# Nanobody replacements on the helix and strand of an NTF2 family protein

The surface this nanobody covered was made of a helix, a neighboring strand and the loop leading into that strand. It belonged to a nuclear transport factor 2 (NTF2) family protein from Gammaproteobacteria. All structures and binding changes here were computed, not measured.

Target sequence: MCKQQDQADFQRVTDVVQRYFTGLHHGDSQLLSSIFHPDAYLKAPQLRRGLAEWLSLVEQRAKPIDNGDSFDYQILSIDVIGQQAMVKVLCPLLGRTYIDFLGLLYEDQQWRIVNKMYADIE

Starting nanobody: EVQLVESGGGLVQPGGSLTLSCAASGSISSMTRLAWYRQAPGKKRELVAGILSNGRTNYMDSVKGRFTISRDNAKNSVYLQMNSLRAEDTAVYYCAAFIIGPDERPYWGQGTLVTVSS

Predicted structure:
């Protein structure tokens, strides 16, 4: 068996995560909706927030780009195994600093975020 | 389109030093962050060092004080000076560029192997 297209899948996963950063920075709920699975959840201790609720909050809050915030989001690690991925990211967002654990699946010919588990480290 | 090409990897003894270089073919003037990542076999790819367009740097804890990232915008290049190398630093090292914008994508190099062994 020849080597898998791990580099291509790796690239596609990081493309999704870059769009996630762009979506956060611009408060762009349409962009975020396009890269999340409709059944995705955001999770923290004692919190389970569905995608629609989260996108509504994104629309209601301040936009980092309007505040002049720096684009300082970082991928800390990337693990791609078959059709599943876990990406850990650092998100300095609207005065707080978060670590996100993004779970992604390859389904319907695209990678989408199905899980955003996160911690506010402030 | 931007291509990133790493060089400078090789075999080195523990305690030794290497300088990794990454040259970009094409414009990177719109980049917001350049970084070095590493991946050992069977492991996830991890951020080693990053440098923002404003010059601020960050390092993973295990390399602080040993590794130094720098960039030369005129030469479209980023460097990683690695000192006091340890066996645990053995990995393929990847240069990465992350450019802000809705139509921009991250760029990855093909990697350069660093082996730290007696």
């Amino acid at each position: 068996m020849c080597k898998q297209q791990d580099q291509a899948d790796f690239q596609r996963v990081t493309d999704v995560v870059q769009r996630y950063f762009t979506g956060l920075h611009h408060g762009d709920s349409q962009l975020l909706s396009s890269i999340f699975h409709p059944d995705a959840y955001l999770k923290a201790p004692q919190l389970r927030r569905g995608l629609a609720e989260w996108l509504s909050l994104v629309e209601q809050r301040a936009k980092p780009i309007d505040n002049g915030d720096s684009f300082d989001y970082q991928i800390l690690s990337i693990d791609v195994i078959g059709q599943q991925a876990m990406v850990k990211v650092l998100c300095p967002l609207l005065g707080r600093t978060y670590i996100d654990f993004l779970g992604l699946l390859y389904e319907d010919q695209q990678w989408r975020i199905v899980n955003k588990m996160y911690a506010d480290i402030e | 389109e931007v291509q990133l090409v790493e060089s400078g990897g090789g075999l080195v003894q523990p305690g030794g030093s290497l300088t990794l270089s990454c040259a970009a073919s094409g414009s990177i003037s719109s980049m917001t962050r350049l970084a070095w990542y590493r991946q050992a076999p069977g492991k996830k790819r991890e951020l080693v060092a990053g440098i923002l367009s404003n010059g601020r740097t960050n390092y993973m804890d295990s390399v602080k004080g040993r590794f130094t990232i720098s960039r030369d915008n005129a030469k479209n290049s980023v460097y990683l000076q690695m000192n006091s190398l340890r066996a645990e630093d053995t990995a393929v090292y990847y240069c990465a560029a992350f450019i802000i914008g809705p139509d921009e994508r991250p760029y990855w190099g093909q990697g350069t192997l660093v082996t730290v062994s007696s």

Numbering is sequential along each chain and follows no antibody scheme. At the start, the nanobody's framework residues Tyr37, Arg45 and Leu47 hydrogen-bonded to the target strand's backbone at Ile75, Ile78 and Leu76. Its third binding loop, CDR3, lay against the helix, as did its Trp108. A script made each candidate from the best design so far, replacing only nanobody residues.

## Arg33 to Tyr

Arg33, in CDR1, grazed the target's Tyr73 and Gln74. Replacing it with Tyr was predicted to impair binding severely. No reliable complex emerged, suggesting that arginine's charge or flexibility mattered more than its light contacts implied.

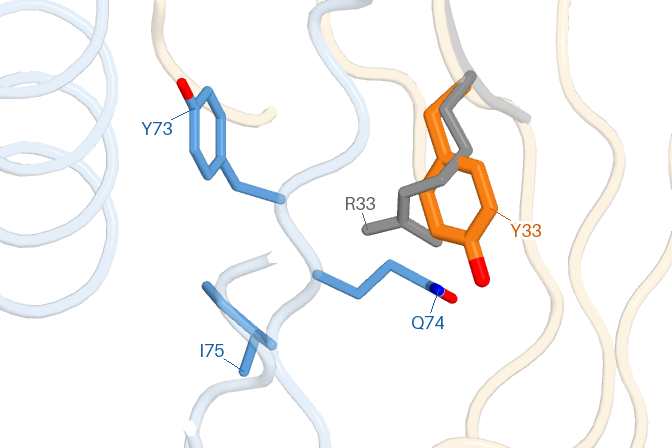
Arg33 to Tyr on the earlier pose, with the old side chain gray, the new one orange and target Tyr73, Gln74 and Ile75 blue. The close-ups each come from a single predicted structure, whose polar contacts are dashed; the text goes by what most predictions agree on, which may be fewer bonds.

## Ile100 to Tyr, Gly101 to Tyr and Pro106 to Glu

In CDR3, Ile100 rested on target Phe71 and Gly101 brushed target Thr22. Pro106 lay against the helix's Thr14, Asp15 and Gln18, with a backbone hydrogen bond to Gln11. In this variant, the predicted interaction was greatly weakened. The nanobody could not be placed with confidence, and no single replacement could be blamed.

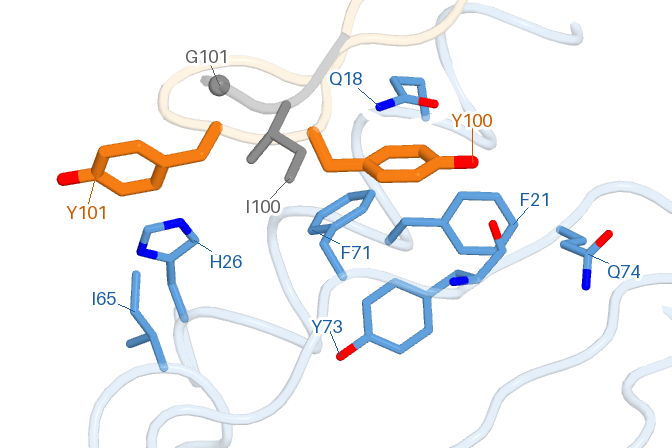
Ile100 to Tyr and Gly101 to Tyr on the earlier pose, with target residues including Gln18, Phe21 and Phe71.

## Leu52 to Val

Leu52, in CDR2, only just reached target Asp72. Shortening it to Val was judged about neutral for predicted binding, and was not kept. Val52 made no lasting contact, so there was probably little to lose.

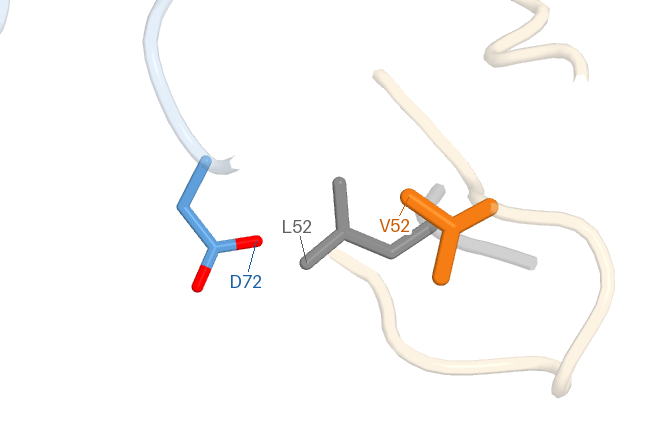
Leu52 to Val beside target Asp72.

## Arg56 to Phe, Phe98 to Leu and Pro106 to Lys

Arg56, in CDR2, formed a salt bridge with target Asp72. In CDR3, Phe98 skimmed target Gln18 and Ile75, while Pro106 sat on the helix. The computed effect of the three replacements was strongly negative. No dependable pose remained. Losing proline's rigid ring may have loosened CDR3, though either other change could have been responsible.

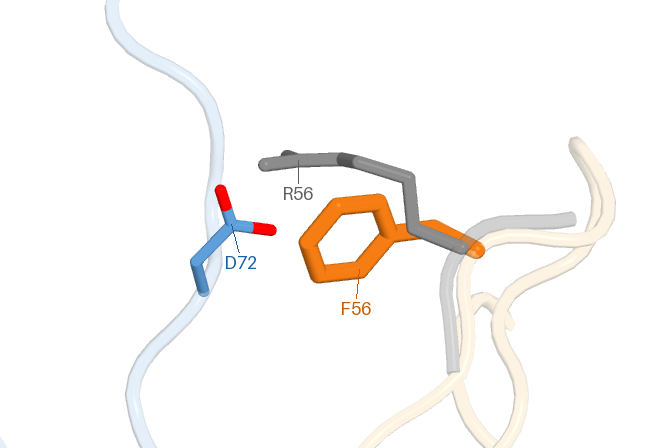
Arg56 to Phe on the earlier pose, near target Asp72.

## Arg105 to Asn

Arg105, in CDR3, leaned on target Gln11 and formed a salt bridge with target Asp15. With Asn there, modelled binding was worse. Asn105 only brushed the helix's Gln11, Asp15 and Arg19, probably because a short, neutral side chain supplied neither the reach nor the charge.

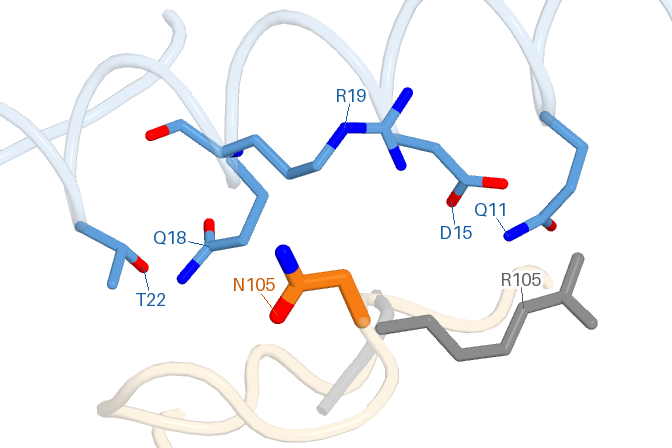
Arg105 to Asn, with target residues including Gln11, Asp15 and Arg19.

## Arg33 to Phe, Ile100 to Leu and Pro106 to Ile

The original residues met the target lightly at Tyr73 and Gln74, more firmly at Phe71, and along the helix, respectively. Replacing them together was likely a major setback. The prediction gave no trustworthy arrangement, so contacts could not show which of the new hydrophobic side chains was at fault.

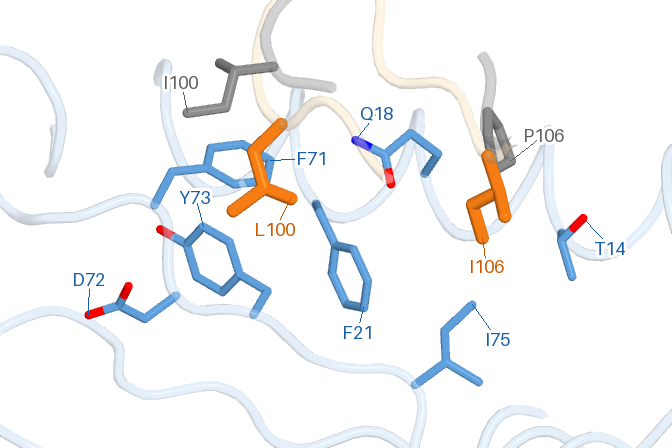
Pro106 to Ile and Ile100 to Leu on the earlier pose, with target residues including Thr14, Gln18 and Phe71.

## Gly101 to Tyr

Gly101, in glancing contact with target Thr22, was now replaced alone. Tyr was predicted to impair binding. It found no steady partner, and the nanobody's Arg105 lost its hold on target Gln11 and Asp15. The bulky ring may have shifted CDR3, costing contacts several residues away.

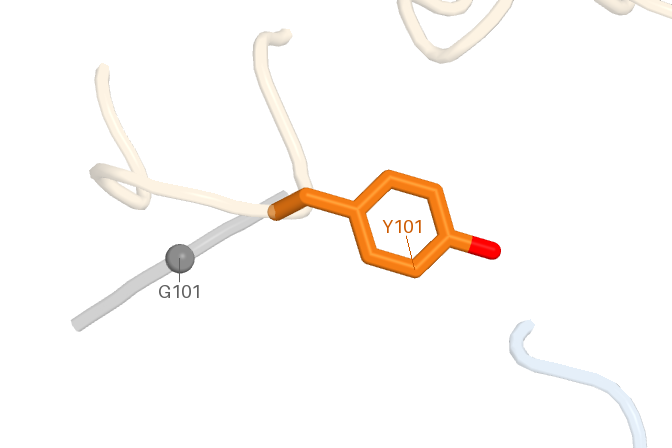
Gly101 to Tyr, with the old nanobody laid onto the new pose and no target residue close enough to draw.

## Gly101 to Asn

The same glycine near target Thr22 became Asn. In this variant, the predicted interaction was roughly preserved, and the best design so far kept Gly. Asn101 also lacked a steady contact, which suggested that tyrosine's size had mattered more than the loss of glycine.

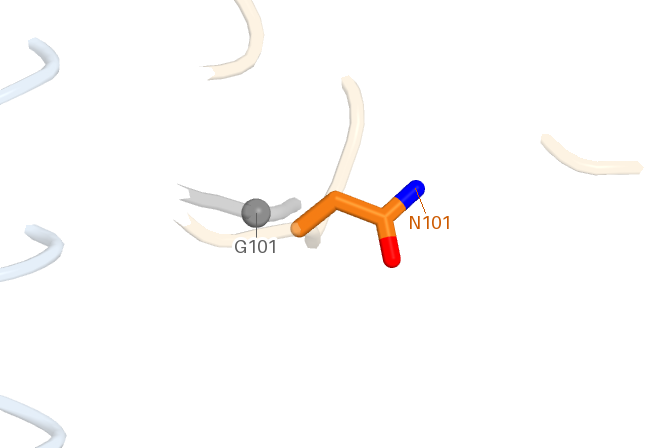
Gly101 to Asn, with no target residue close enough to draw.

## Arg33 to Glu

This replacement reversed a charge at the edge of target Tyr73 and Gln74. The computed verdict was that it strongly destabilized binding. No convincing complex formed. Repulsion from target Asp72 was conceivable, but neutral Tyr had also fared badly, pointing to the loss of arginine itself.

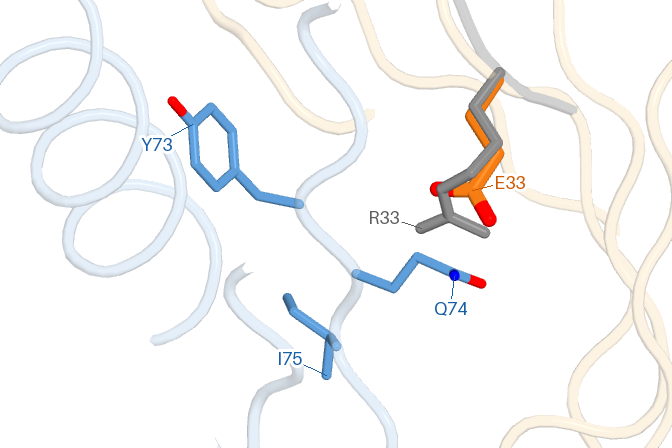
Arg33 to Glu on the earlier pose, beside target Tyr73, Gln74 and Ile75.

## Arg56 to Tyr

Here Arg56, the salt-bridge partner of target Asp72, became Tyr. The effect on predicted binding was sharply negative. The pose became uncertain, leaving open whether the lost charge or the added ring was the cause.

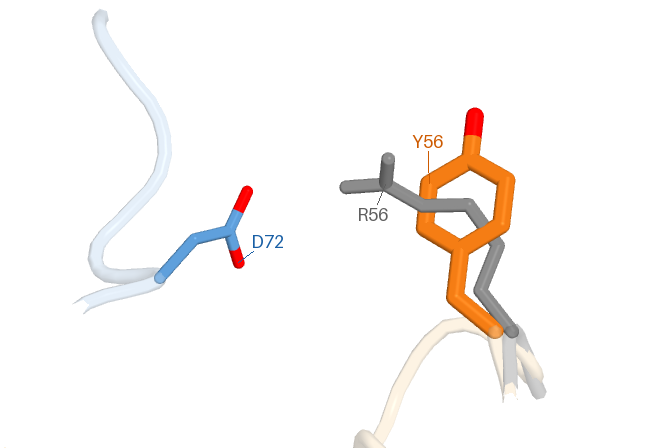
Arg56 to Tyr on the earlier pose, near target Asp72.

## Arg33 to Ser, Phe98 to Leu and Pro106 to Thr

Arg33 lightly touched target Tyr73 and Gln74, Phe98 did the same at target Gln18 and Ile75, and Pro106 pressed on the helix. Under these replacements, expected binding was far worse. No reliable pose was found. Every candidate lacking Pro106 had fared badly, though always with other changes present.

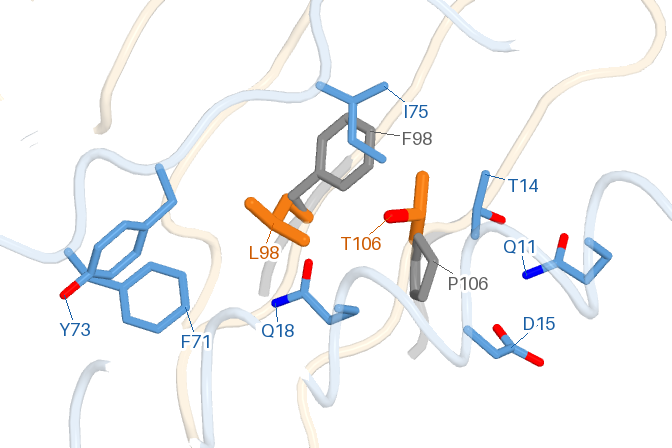
Pro106 to Thr and Phe98 to Leu on the earlier pose, with target residues including Thr14, Gln18 and Ile75.

## Pro102 to Gln

Pro102, in CDR3, scarcely met target Thr22. Replacing it with Gln was predicted to be a large setback. The nanobody had no well-defined placement afterward. So faint a contact could not explain this, but the proline may have held the loop in shape.

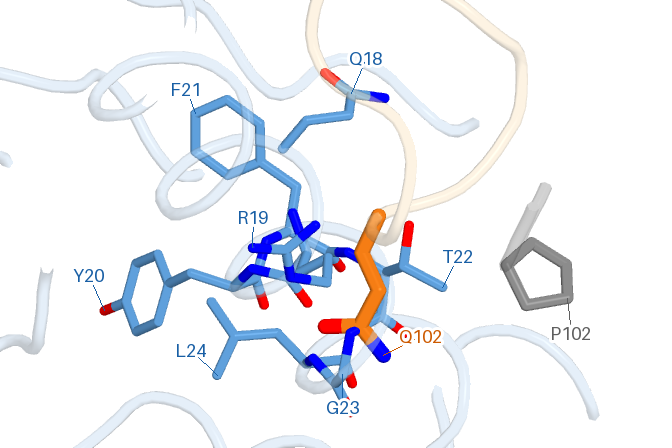
Pro102 to Gln on the earlier pose, beside target Gln18 through Leu24.

## Arg56 to Asp

This candidate swapped the arginine paired with target Asp72 for another aspartate. The replacement was predicted to improve binding, and the candidate became the best design so far. Asp56 made no steady target contact, so the contacts did not explain the gain. The salt bridge was apparently dispensable, and the earlier trouble with Tyr more likely came from its aromatic ring.

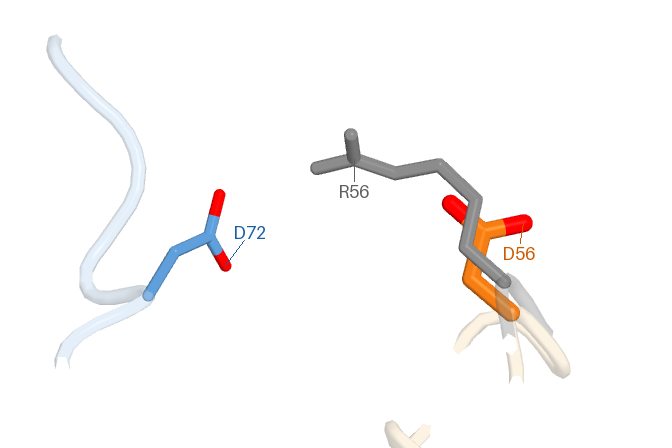
Arg56 to Asp near target Asp72.

## Asn58 to Glu

Asn58, in CDR2, hydrogen-bonded to target Gln74. In the Glu variant, the modelled interaction was much weaker. No credible pose remained. Glu is longer, is negatively charged and cannot donate a side-chain hydrogen bond, any of which might have spoiled the pairing.

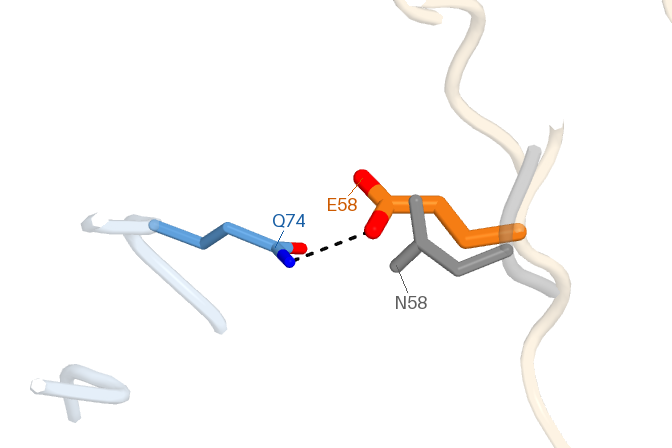
Asn58 to Glu beside target Gln74.

## Ile99 to Arg

Ile99, in CDR3, made a backbone hydrogen bond to target Gln18 in the best design so far. The change to Arg was predicted to stabilize binding, and was carried forward with Asp56. Arg99 kept that bond, while the nanobody's Arg45 gained packing against target Ile78. The benefit may therefore have been indirect.

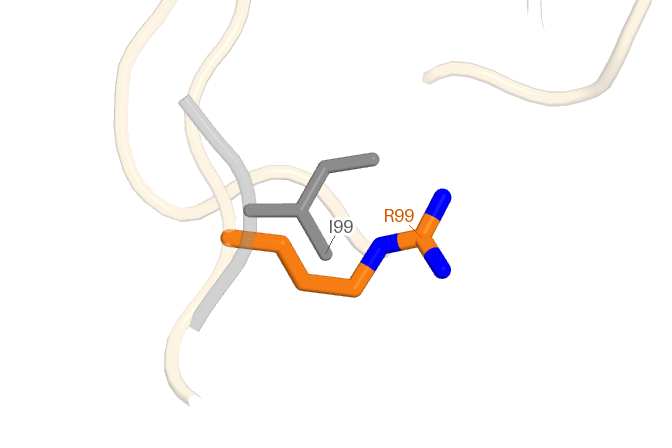
Ile99 to Arg, with no target residue close enough to draw.

## Arg33 to Glu, Asn58 to Asp and Arg105 to Glu

By now Arg33 lay against target Gln74 and, like Asn58, hydrogen-bonded to it. Arg105 still held target Gln11 and Asp15. The predicted effect of making all three acidic was heavily negative. The complex could not be modelled confidently, plausibly because polar contacts were lost and negative charge was added near target Asp15 and Asp72.

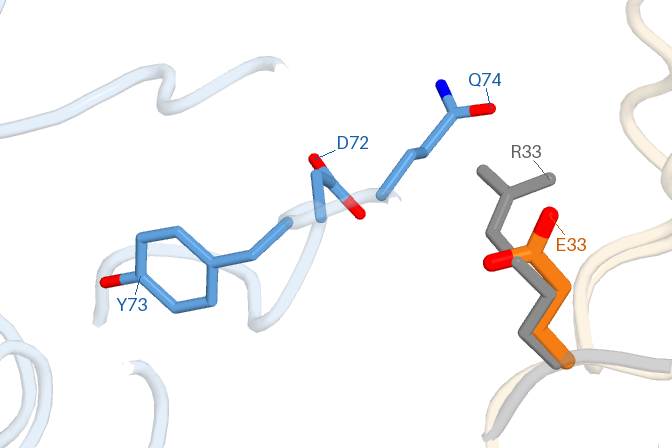
Arg33 to Glu on the earlier pose, near target Asp72, Tyr73 and Gln74.

## Thr32 to Asn, Ile100 to Val and Asp103 to Arg

Thr32, in CDR1, grazed target Phe71, Ile100 rested on that ring, and Asp103, in CDR3, had no steady partner. Under these replacements, computed binding was better, and all three were kept.

Each new residue behaved much like its predecessor. Elsewhere in the nanobody, Tyr37 gained packing against target Ile78 and Trp108 against target Phe10, while Arg99 lost its bond to target Gln18. The nanobody may have settled differently, but no one replacement could take the credit.

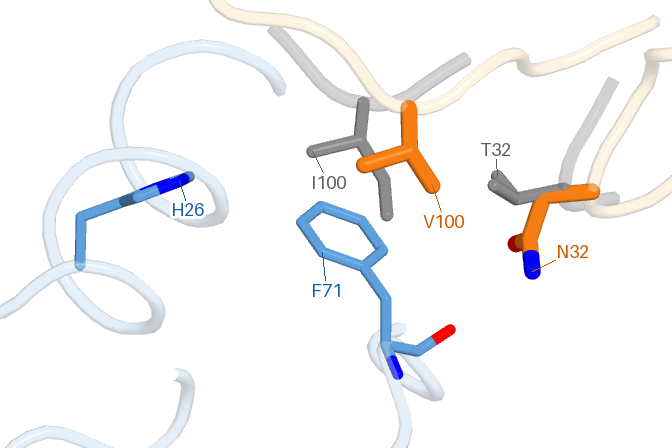
Ile100 to Val and Thr32 to Asn near target His26 and Phe71.

## The best design overall

The top candidate combined Thr32 to Asn, Arg56 to Asp, Ile99 to Arg, Ile100 to Val and Asp103 to Arg. Its predicted binding was far better than the starting design's, and its interface was modelled with confidence.

Final nanobody: EVQLVESGGGLVQPGGSLTLSCAASGSISSMNRLAWYRQAPGKKRELVAGILSNGDTNYMDSVKGRFTISRDNAKNSVYLQMNSLRAEDTAVYYCAAFRVGPRERPYWGQGTLVTVSS

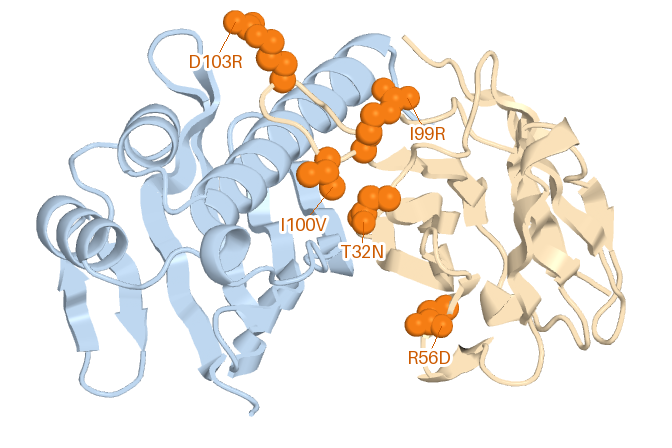
The whole final complex, with the target pale blue, the nanobody pale orange and side chains that differ from the start as orange spheres.

## What this target wants from a binder

Along the target strand, the predictions favored hydrogen bonds to the backbone from the nanobody's Tyr37, Arg45 and Leu47. Its large aromatic Trp108 covered target Phe10 and Ile78 and hydrogen-bonded to target Thr14. These framework positions were never varied.

In the nanobody's loops, the predictions favored Arg33 and Asn58 as hydrogen-bond partners for target Gln74, and a branched hydrophobic residue at 100 against target Phe71. On the helix, they favored a long, positive side chain at 105 for target Asp15 and, less certainly, the compact ring of Pro106. Asp was the preferred residue tried at nanobody position 56, and Arg at 99, although neither added a direct contact.

The predictions argued against replacing the nanobody's Arg33 or Pro102, putting Tyr at 56 or 101, or putting Glu at 58. Contacts alone were an imperfect guide: a salt bridge could be given up, while some residues that hardly met the target were costly to change.